# A nanobody against a DUF3168 domain-containing protein

The starting design is a nanobody that sets its CDR2 loop against a largely hydrophobic patch on its target, a DUF3168 domain-containing protein, while CDR3 lies along neighboring target loops.

Starting nanobody: QVQLQESGGGLVQAGGSLRLSCAASGITLSTHRVAWYRQTPGKQRERIAIILGLGLAFYVDSVKGRFTISRDDAKNTMYLQMNSLIPEDTAVYYCNLQEIISGGVEFFWGRGTQVTVSS

Target: MADIEAVLAPWLESRFDVFSASETPADLEDSLPMIRVERGGGGDGRFSLHPQVYVDVFAATADEARTLSNSVRDALVFLRGPVNGAVVREVRCDAGPSRQPWANETIYRRGATYTVSLRPA

Here is the predicted structure of the unmutated complex.
């Protein structure tokens, strides 16, 4: 069973040259820009072949966060084929990138939500 | 052993231009994230420009439209073109390479080059 965080974070990291992980690091301001990939909760009886993921872009400026988050959306919605041990059939953007609050006001956060459809193993 | 060497700094009149260079040895630019920082006395270093993947480059507002970061991977060198300089641009400029590692980002720094913009 594919771990969607382990599938997507390394792919995003390599494509954009940004640190990507499932958790923000303790020293986030030294890792900017950073992309957090977090699998959504949801035990509604759906197959694990359609995981929901939250993708947050953290950046040092508002323009950086906006532009990077839009580029990430564009890259994800066209993602098809083998990715780090899984095969992606489709990525649907459920909620487009929008500004989200963060406790440290000098860090800009833009979050988006996706559903990733995977091919069965 | 990683070494980063800046050059091209100096004194320039307001409105002028400078091109900073940073040659890397012991490390390959093409596999690293590249950035420029600057520091005025008594303040923390500020990242002013960064190159990300897919040709994305970002700048702080104070230099946007005037400065351009670039890299020449064949020469293992990165650059900062600085146009329309103003006295507030006076600072020590540092080139910076960043390695993405487990848990964060590791920084490699040059020794810095002084840029002084006279009015």
């Amino acid at each position: 069973m594919a771990d969607i965080e382990a599938v997507l974070a390394p792919w995003l990291e390599s494509r954009f040259d940004v640190f990507s992980a499932s958790e923000t690091p303790a020293d986030l301001e030294d890792s900017l820009p950073m992309i957090r990939v977090e699998r959504g909760g949801g035990g509604d009886g759906r197959f694990s072949l359609h995981p929901q993921v939250y993708v947050d872009v953290f950046a040092a400026t508002a323009d950086e966060a906006r532009t990077l988050s839009n580029s990430v959306r564009d890259a994800l919605v066209f993602l098809r084929g083998p990715v780090n041990g899984a095969v992606v059939r489709e990525v649907r953007c459920d909620a487009g990138p929008s500004r989200q609050p963060w406790a440290n006001e000098t860090i800009y956060r833009r979050g988006a939500t996706y559903t990733v459809s995977l091919r069965p193993a | 052993q990683v070494q980063l060497q800046e050059s091209g700094g100096g004194l320039v009149q307001a409105g002028g231009s400078l091109r900073l260079s940073c040659a890397a040895s012991g490390i390959t630019l093409s596999t690293h994230r590249v950035a420029w920082y600057r520091q005025t006395p008594g303040k923390q270093r500020e990242r002013i420009a960064i190159i990300l993947g897919l040709g994305l480059a970002f700048y702080v507002d104070s230099v946007k439209g005037r400065f351009t970061i670039s890299r020449d991977d064949a020469k293992n060198t990165m650059y900062l073109q600085m146009n329309s300089l103003i006295p507030e641009d006076t600072a020590v400029y540092y080139c910076n390479l960043q390695e993405i590692i487990s848990g964060g980002v590791e920084f490699f720094w040059g020794r810095g080059t002084q840029v002084t913009v006279s009015s």

Numbering runs sequentially along each chain, without an antibody scheme. Binder L52, L54 and L56 cover the patch around target F16, V18 and P33, and binder F58 rests on a target helix. Framework R47 and K64 form salt bridges with target E64 and D63, respectively.

All structures and outcomes here are computed predictions, with no measured affinity behind them. Each step changes binder residues in the parent sequence, the best design so far, and its changes carry forward only if it ranks better.

## Step 1: L52Y + V105I

Problem: L52 rests against target V18, P33 and L68, and V105 against target S31. What does enlarging both do?

Solution: The design ranks far worse. Y52 keeps the same partners and I105 adds target F19, but binder L54 and L56 lose target R15 and F16, respectively. The tyrosine may displace its CDR2 neighbors.

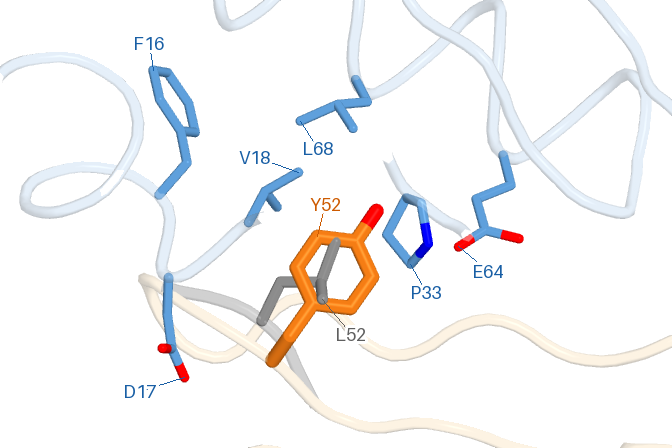
L52Y near target V18, P33 and L68, with the old side chain gray, the new one orange and target residues blue. Here and below, any dashes link polar atoms that lie close in one sampled model; the text follows the consensus of the predictions, so the two can differ.

## Step 2: L56F + G103P + G104L

Problem: L56 contacts target F16, while both glycines graze target F19. How do a ring, a proline and a leucine fare?

Solution: They are expected to hurt greatly. The nanobody cannot be placed reliably, so contacts offer no explanation. Replacing flexible glycines may restrict CDR3.

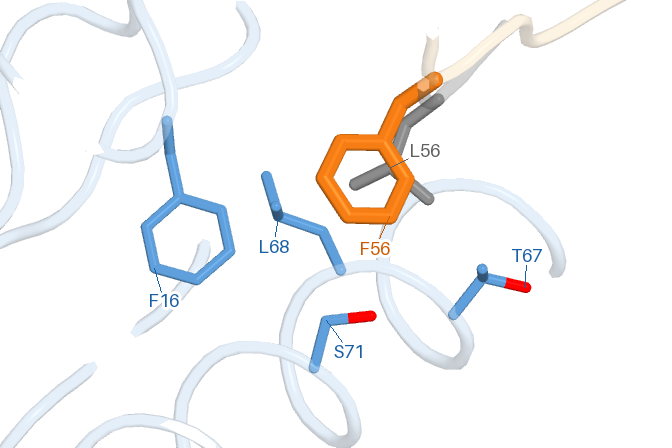
L56F near target F16, T67 and L68.

## Step 3: G103R + V105T + F107H

Problem: G103 skims target F19 and P25, V105 meets target S31, and F107 lies against target D30. What follows from making them more polar?

Solution: The design ranks better and becomes the parent sequence. T105 adds a backbone hydrogen bond to target S31, H107 bonds to the backbone of target D30, and R103 stays peripheral. Polar groups plausibly suit this polar edge, though no change is isolated.

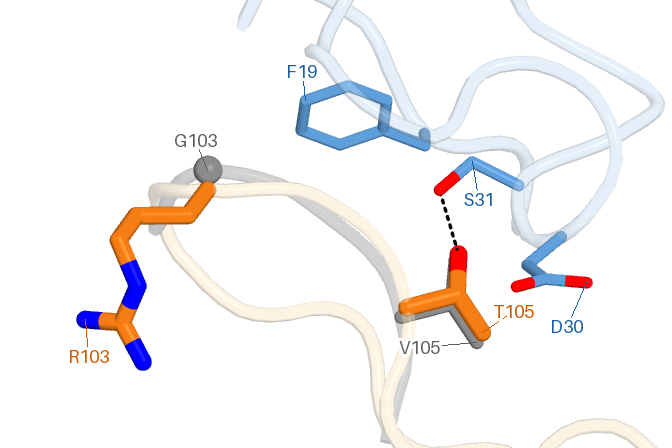
V105T and G103R near target F19, D30 and S31.

## Step 4: F58L + T105F + H107F

Problem: F58 leans on target E64 and T67, while T105 and H107 hydrogen-bond to target S31 and D30. How do these hydrophobic replacements compare?

Solution: They rank far worse, with no dependable binding arrangement. Phenylalanine cannot make histidine's side-chain hydrogen bond, and leucine may cover the helix poorly, but the cause remains uncertain.

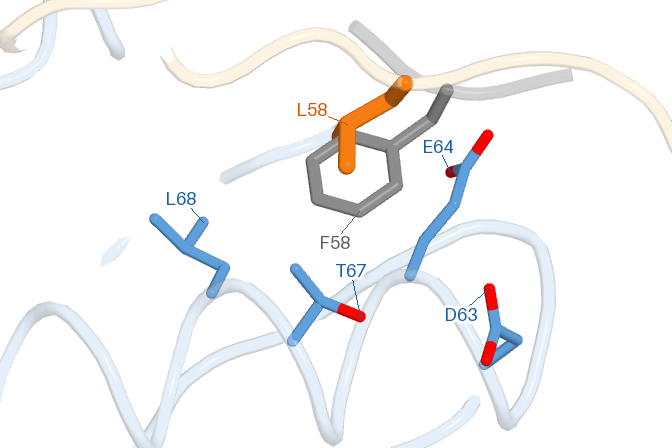
F58L near target E64 and T67.

## Step 5: L52N + I101D

Problem: L52 contacts target V18, P33 and L68, and I101 brushes target F19. What happens when both turn polar?

Solution: The pair is expected to hurt greatly. N52 makes no lasting contact, binder G53 loses its backbone bond to target F16, and D101 remains marginal. Asparagine probably suits the hydrophobic patch poorly, loosening CDR2.

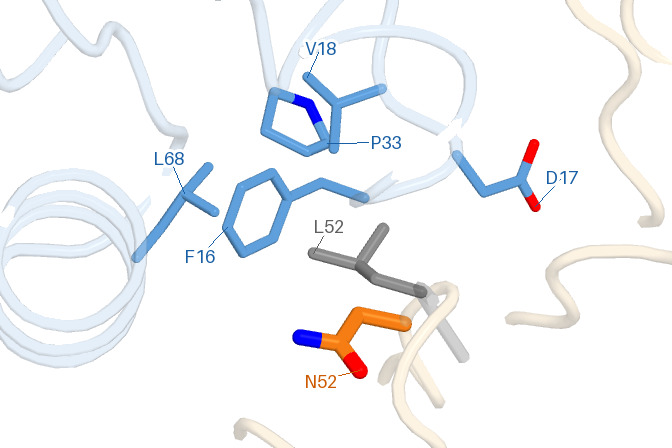
L52N near target V18, P33 and L68.

## Step 6: S102D + T105Y

Problem: S102 lightly touches target F19, and T105 bonds to target S31. What do an acid and an aromatic ring bring?

Solution: The result ranks worse. Y105 bonds to the backbone of target F19 and P33, while D102 has no stable partner. Binder R47 and H107 lose their bonds to target L32 and D30, suggesting that accommodating tyrosine costs more than it returns.

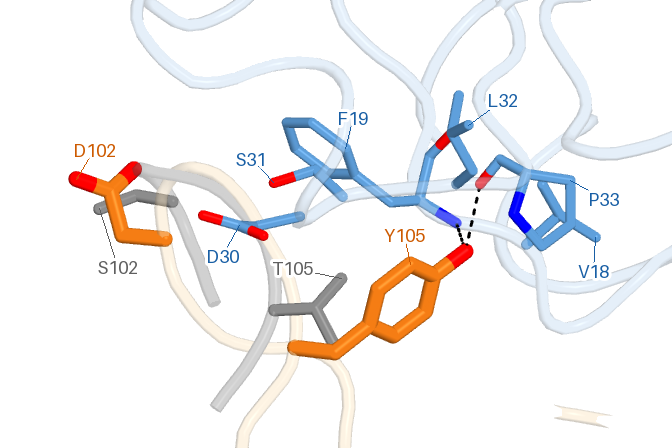
T105Y and S102D near target F19, S31 and P33.

## Step 7: L54V + F58A + G104V

Problem: L54 covers target R15 and F16, F58 covers target E64 and T67, and G104 grazes target F19, P25 and S31. Does trimming CDR2 while enlarging position 104 help or hurt?

Solution: It is expected to hurt greatly. V54 loses target R15, A58 trades target T67 for D63, and V104 has no steady partner. Binder L56 also leaves target F16, so CDR2 may need the bulk that is removed.

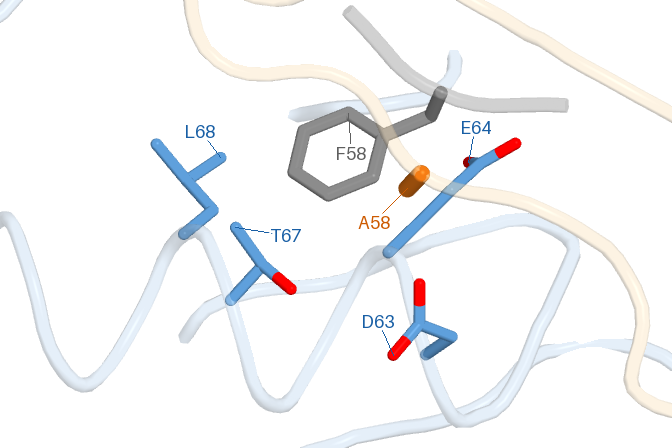
F58A near target D63, E64 and T67.

## Step 8: I100T + G104K + T105L

Problem: I100 spans target E13, D17, V18 and F19, G104 is peripheral, and T105 bonds to target S31. Where does this combination rank?

Solution: It ranks worse. T100 retains only target F19, L105 touches target S31 without the hydrogen bond, and K104 finds no lasting contact. The reduced coverage at position 100 probably contributes.

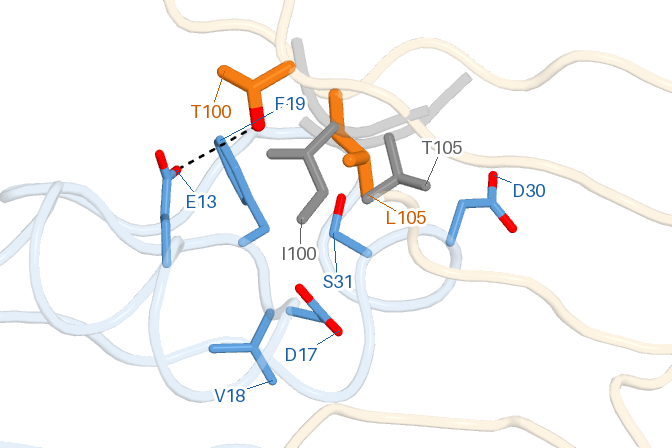
I100T and T105L near target V18, F19 and S31.

## Step 9: R33G + T105V

Problem: Binder R33 lies against target D17 and bonds to its backbone, while T105 bonds to target S31. What comes of removing the arginine and restoring valine?

Solution: This is expected to help, and both changes join the parent sequence. G33 only grazes target D17, but binder G53 gains a backbone hydrogen bond to that residue, and V105 contacts target F19 and S31. Removing arginine may let CDR2 settle, though valine could share the credit.

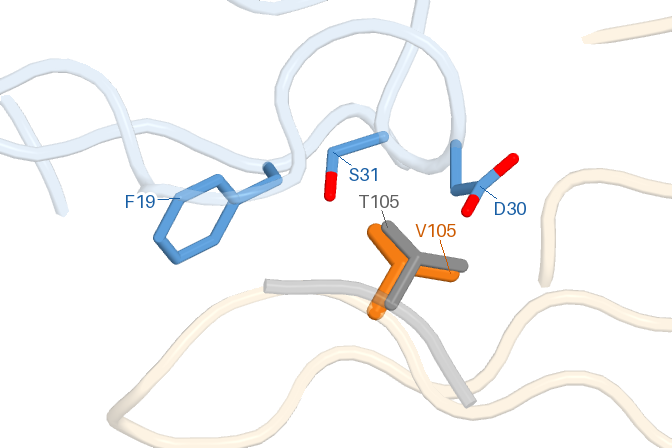
T105V near target F19, D30 and S31.

## Step 10: L54G + R103L

Problem: L54 lies over target R15 and F16, and R103 skims target F19 and P25. How do glycine and leucine do here?

Solution: The variant ranks worse. G54 keeps only a faint contact with target R15, and L103 remains peripheral. Uncovering the ring of target F16 is a likely cost.

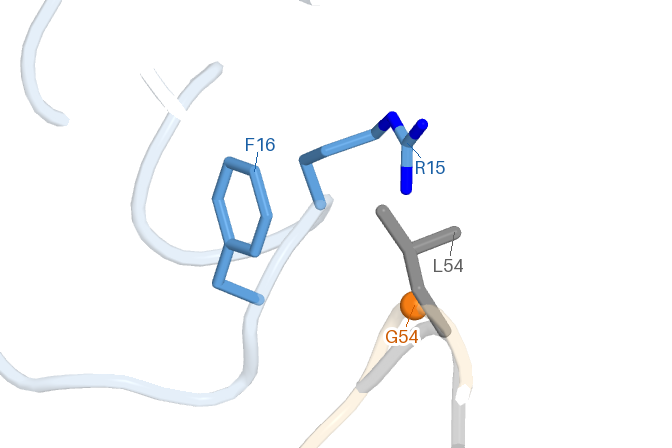
L54G near target R15 and F16.

## Step 11: L52I + F58W

Problem: L52 now contacts target V18 and P33, and F58 meets target E64, T67 and L68. What do chemically similar replacements do?

Solution: They rank far worse, and the complex cannot be modelled with confidence. Isoleucine branches nearer the backbone and tryptophan is larger, so shape may matter, but no contacts confirm this.

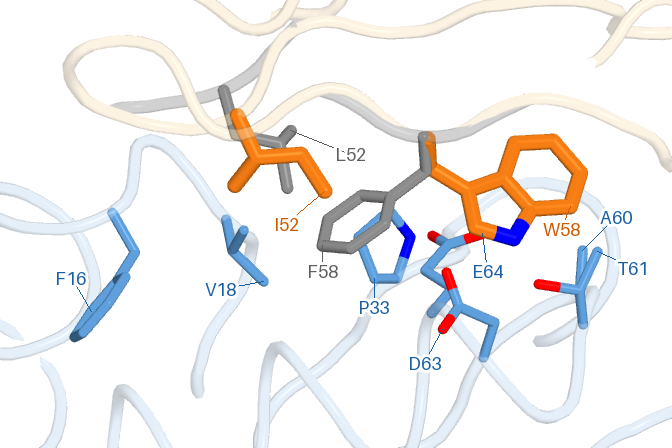
L52I and F58W, laid onto the parent sequence's pose, near target V18, P33 and E64.

## Step 12: L52F + V105W

Problem: L52 sits against target V18 and P33, and V105 against target F19 and S31. What is the effect of a ring at each?

Solution: The rings are expected to hurt greatly. Both keep those partners, and W105 adds target V18 and a bond to the backbone of target P33. However, binder G53 loses its backbone bond to target F16, perhaps pushed away by the added bulk.

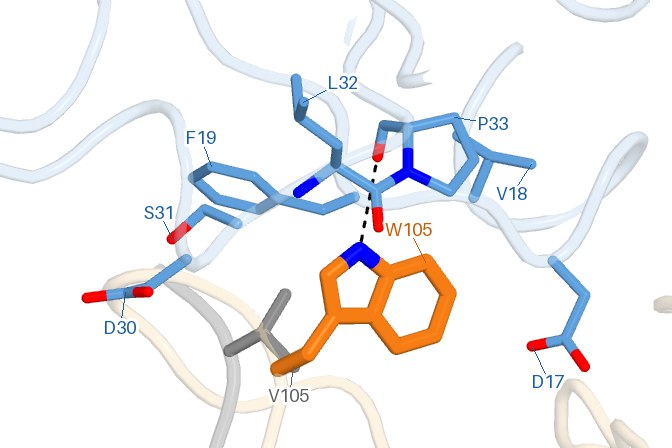
V105W near target V18, F19, S31 and P33.

## Step 13: G53F + S102F + V105S

Problem: The G53 backbone bonds to target F16 and D17, S102 grazes target F19, and V105 contacts target F19 and S31. How does redistributing bulk turn out?

Solution: The design ranks far worse. F53 touches target D17 without glycine's hydrogen bonds, F102 stays marginal, and S105 bonds to target S31 but loses F19. The CDR2 leucines shed contacts too, suggesting that glycine permits a close approach.

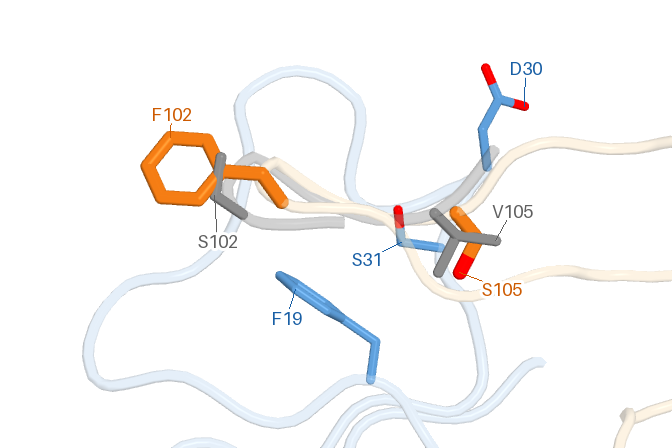
V105S and S102F near target F19, D30 and S31.

## Step 14: L52N + I100V + R103Y

Problem: L52 meets target V18 and P33, I100 meets target E13, V18 and F19, and R103 brushes target F19 and P25. What is expected of this set?

Solution: It is expected to hurt greatly. No trustworthy placement emerges to explain why, though asparagine on the hydrophobic patch is a suspect, as in step 5.

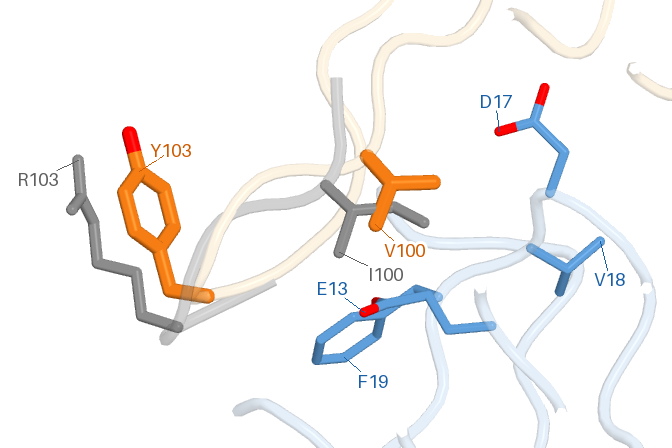
I100V and R103Y near target E13, V18 and F19.

## Step 15: L54I + Y59R + V105A

Problem: L54 contacts target R15 and F16, Y59 has no steady partner, and V105 contacts target F19 and S31. How does this variant compare?

Solution: It ranks worse. I54 keeps leucine's partners and R59 stays unengaged. A105 gains a backbone bond to target S31 but loses target F19, perhaps being too short to reach it.

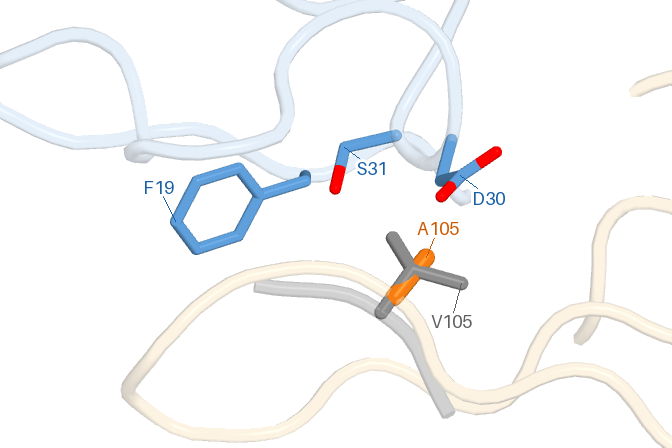
V105A near target F19, D30 and S31.

## Step 16: L56T + F58I + Y59F

Problem: L56 rests on target F16, F58 rests on target E64, T67 and L68, and Y59 is unengaged. What does reworking this stretch do?

Solution: The design ranks far worse. T56 loses target F16, I58 exchanges target L68 for D63, and F59 only skims target D63. Binder G53 also loses its bond to target D17, consistent with a shifted CDR2.

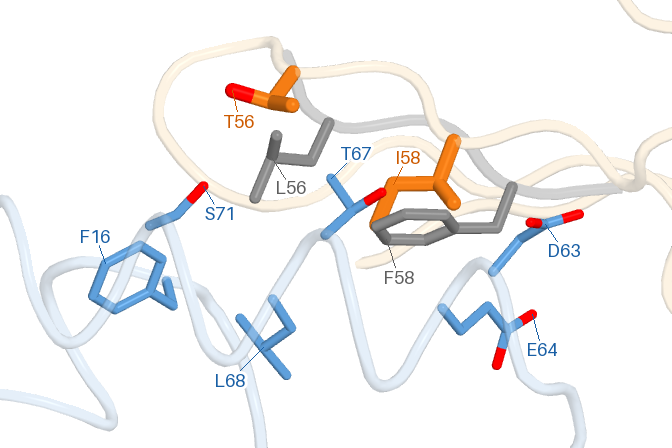
F58I and L56T near target F16, E64, T67 and L68.

## Step 17: H32S + R103I + G104A

Problem: Binder H32 grazes target D17, while R103 and G104 lightly touch the region around target F19. How do changes at the rim fare?

Solution: They are expected to hurt. All three positions remain marginal, and binder L52 gains target L68. The contacts do not explain the decline.

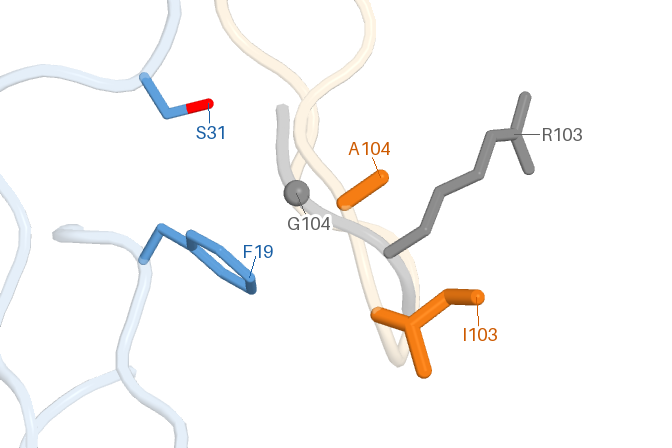
R103I and G104A near target F19 and S31.

## Step 18: L54I + I101P

Problem: L54 covers target R15 and F16, and I101 brushes target F19. Where do an isomer and a proline leave the design?

Solution: It ranks far worse. I54 holds the same partners, and P101 has no lasting contact. So small a difference explains little, although proline may distort the backbone beside binder I100.

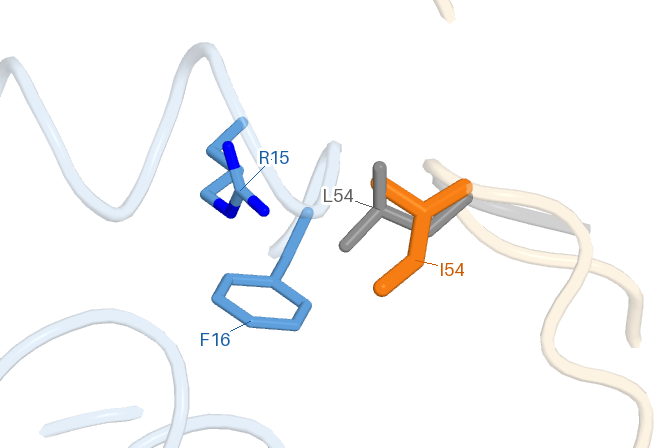
L54I near target R15 and F16.

## The final design: R33G + G103R + F107H

The best design comes from step 9 and ranks far better than the start, with a confidently predicted interface. Position 105 has returned to its original valine.

Final nanobody: QVQLQESGGGLVQAGGSLRLSCAASGITLSTHGVAWYRQTPGKQRERIAIILGLGLAFYVDSVKGRFTISRDDAKNTMYLQMNSLIPEDTAVYYCNLQEIISRGVEHFWGRGTQVTVSS

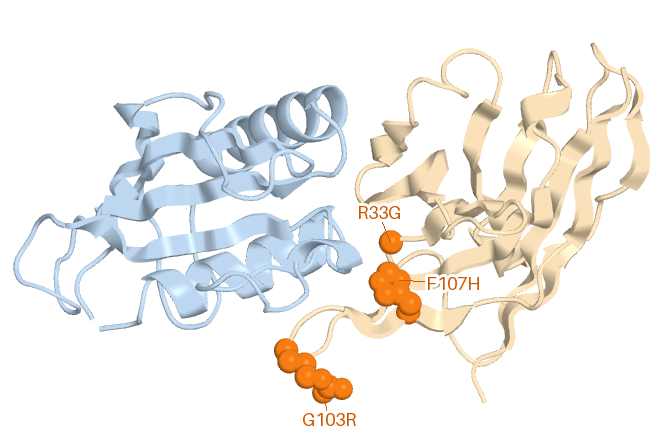
The final complex, with the target pale blue, the binder pale orange and the side chains that differ from the start as orange spheres.

## What this target wants from a binder

Because the changes come in groups, preferences at single positions are inferences. The predictions favor a closely fitted, hydrophobic CDR2: L52 on target V18 and P33, L54 and L56 around target F16, and F58 along target E64, T67 and L68. Glycine at binder position 53 appears to allow backbone bonds to target F16 and D17. Basic framework residues R47 and K64 complement target E64 and D63.

In CDR3, they favor I100 across target E13, V18 and F19, a compact valine or threonine at 105 beside target S31, and histidine at 107 bonding to the backbone of target D30. Binder G33 and R103 accompany improvements while making little direct contact.

The predictions argue against resizing the CDR2 contact residues or making them polar, placing large side chains at 105, and putting proline in CDR3. New contacts that come at the expense of the existing backbone hydrogen bonds tend to rank worse.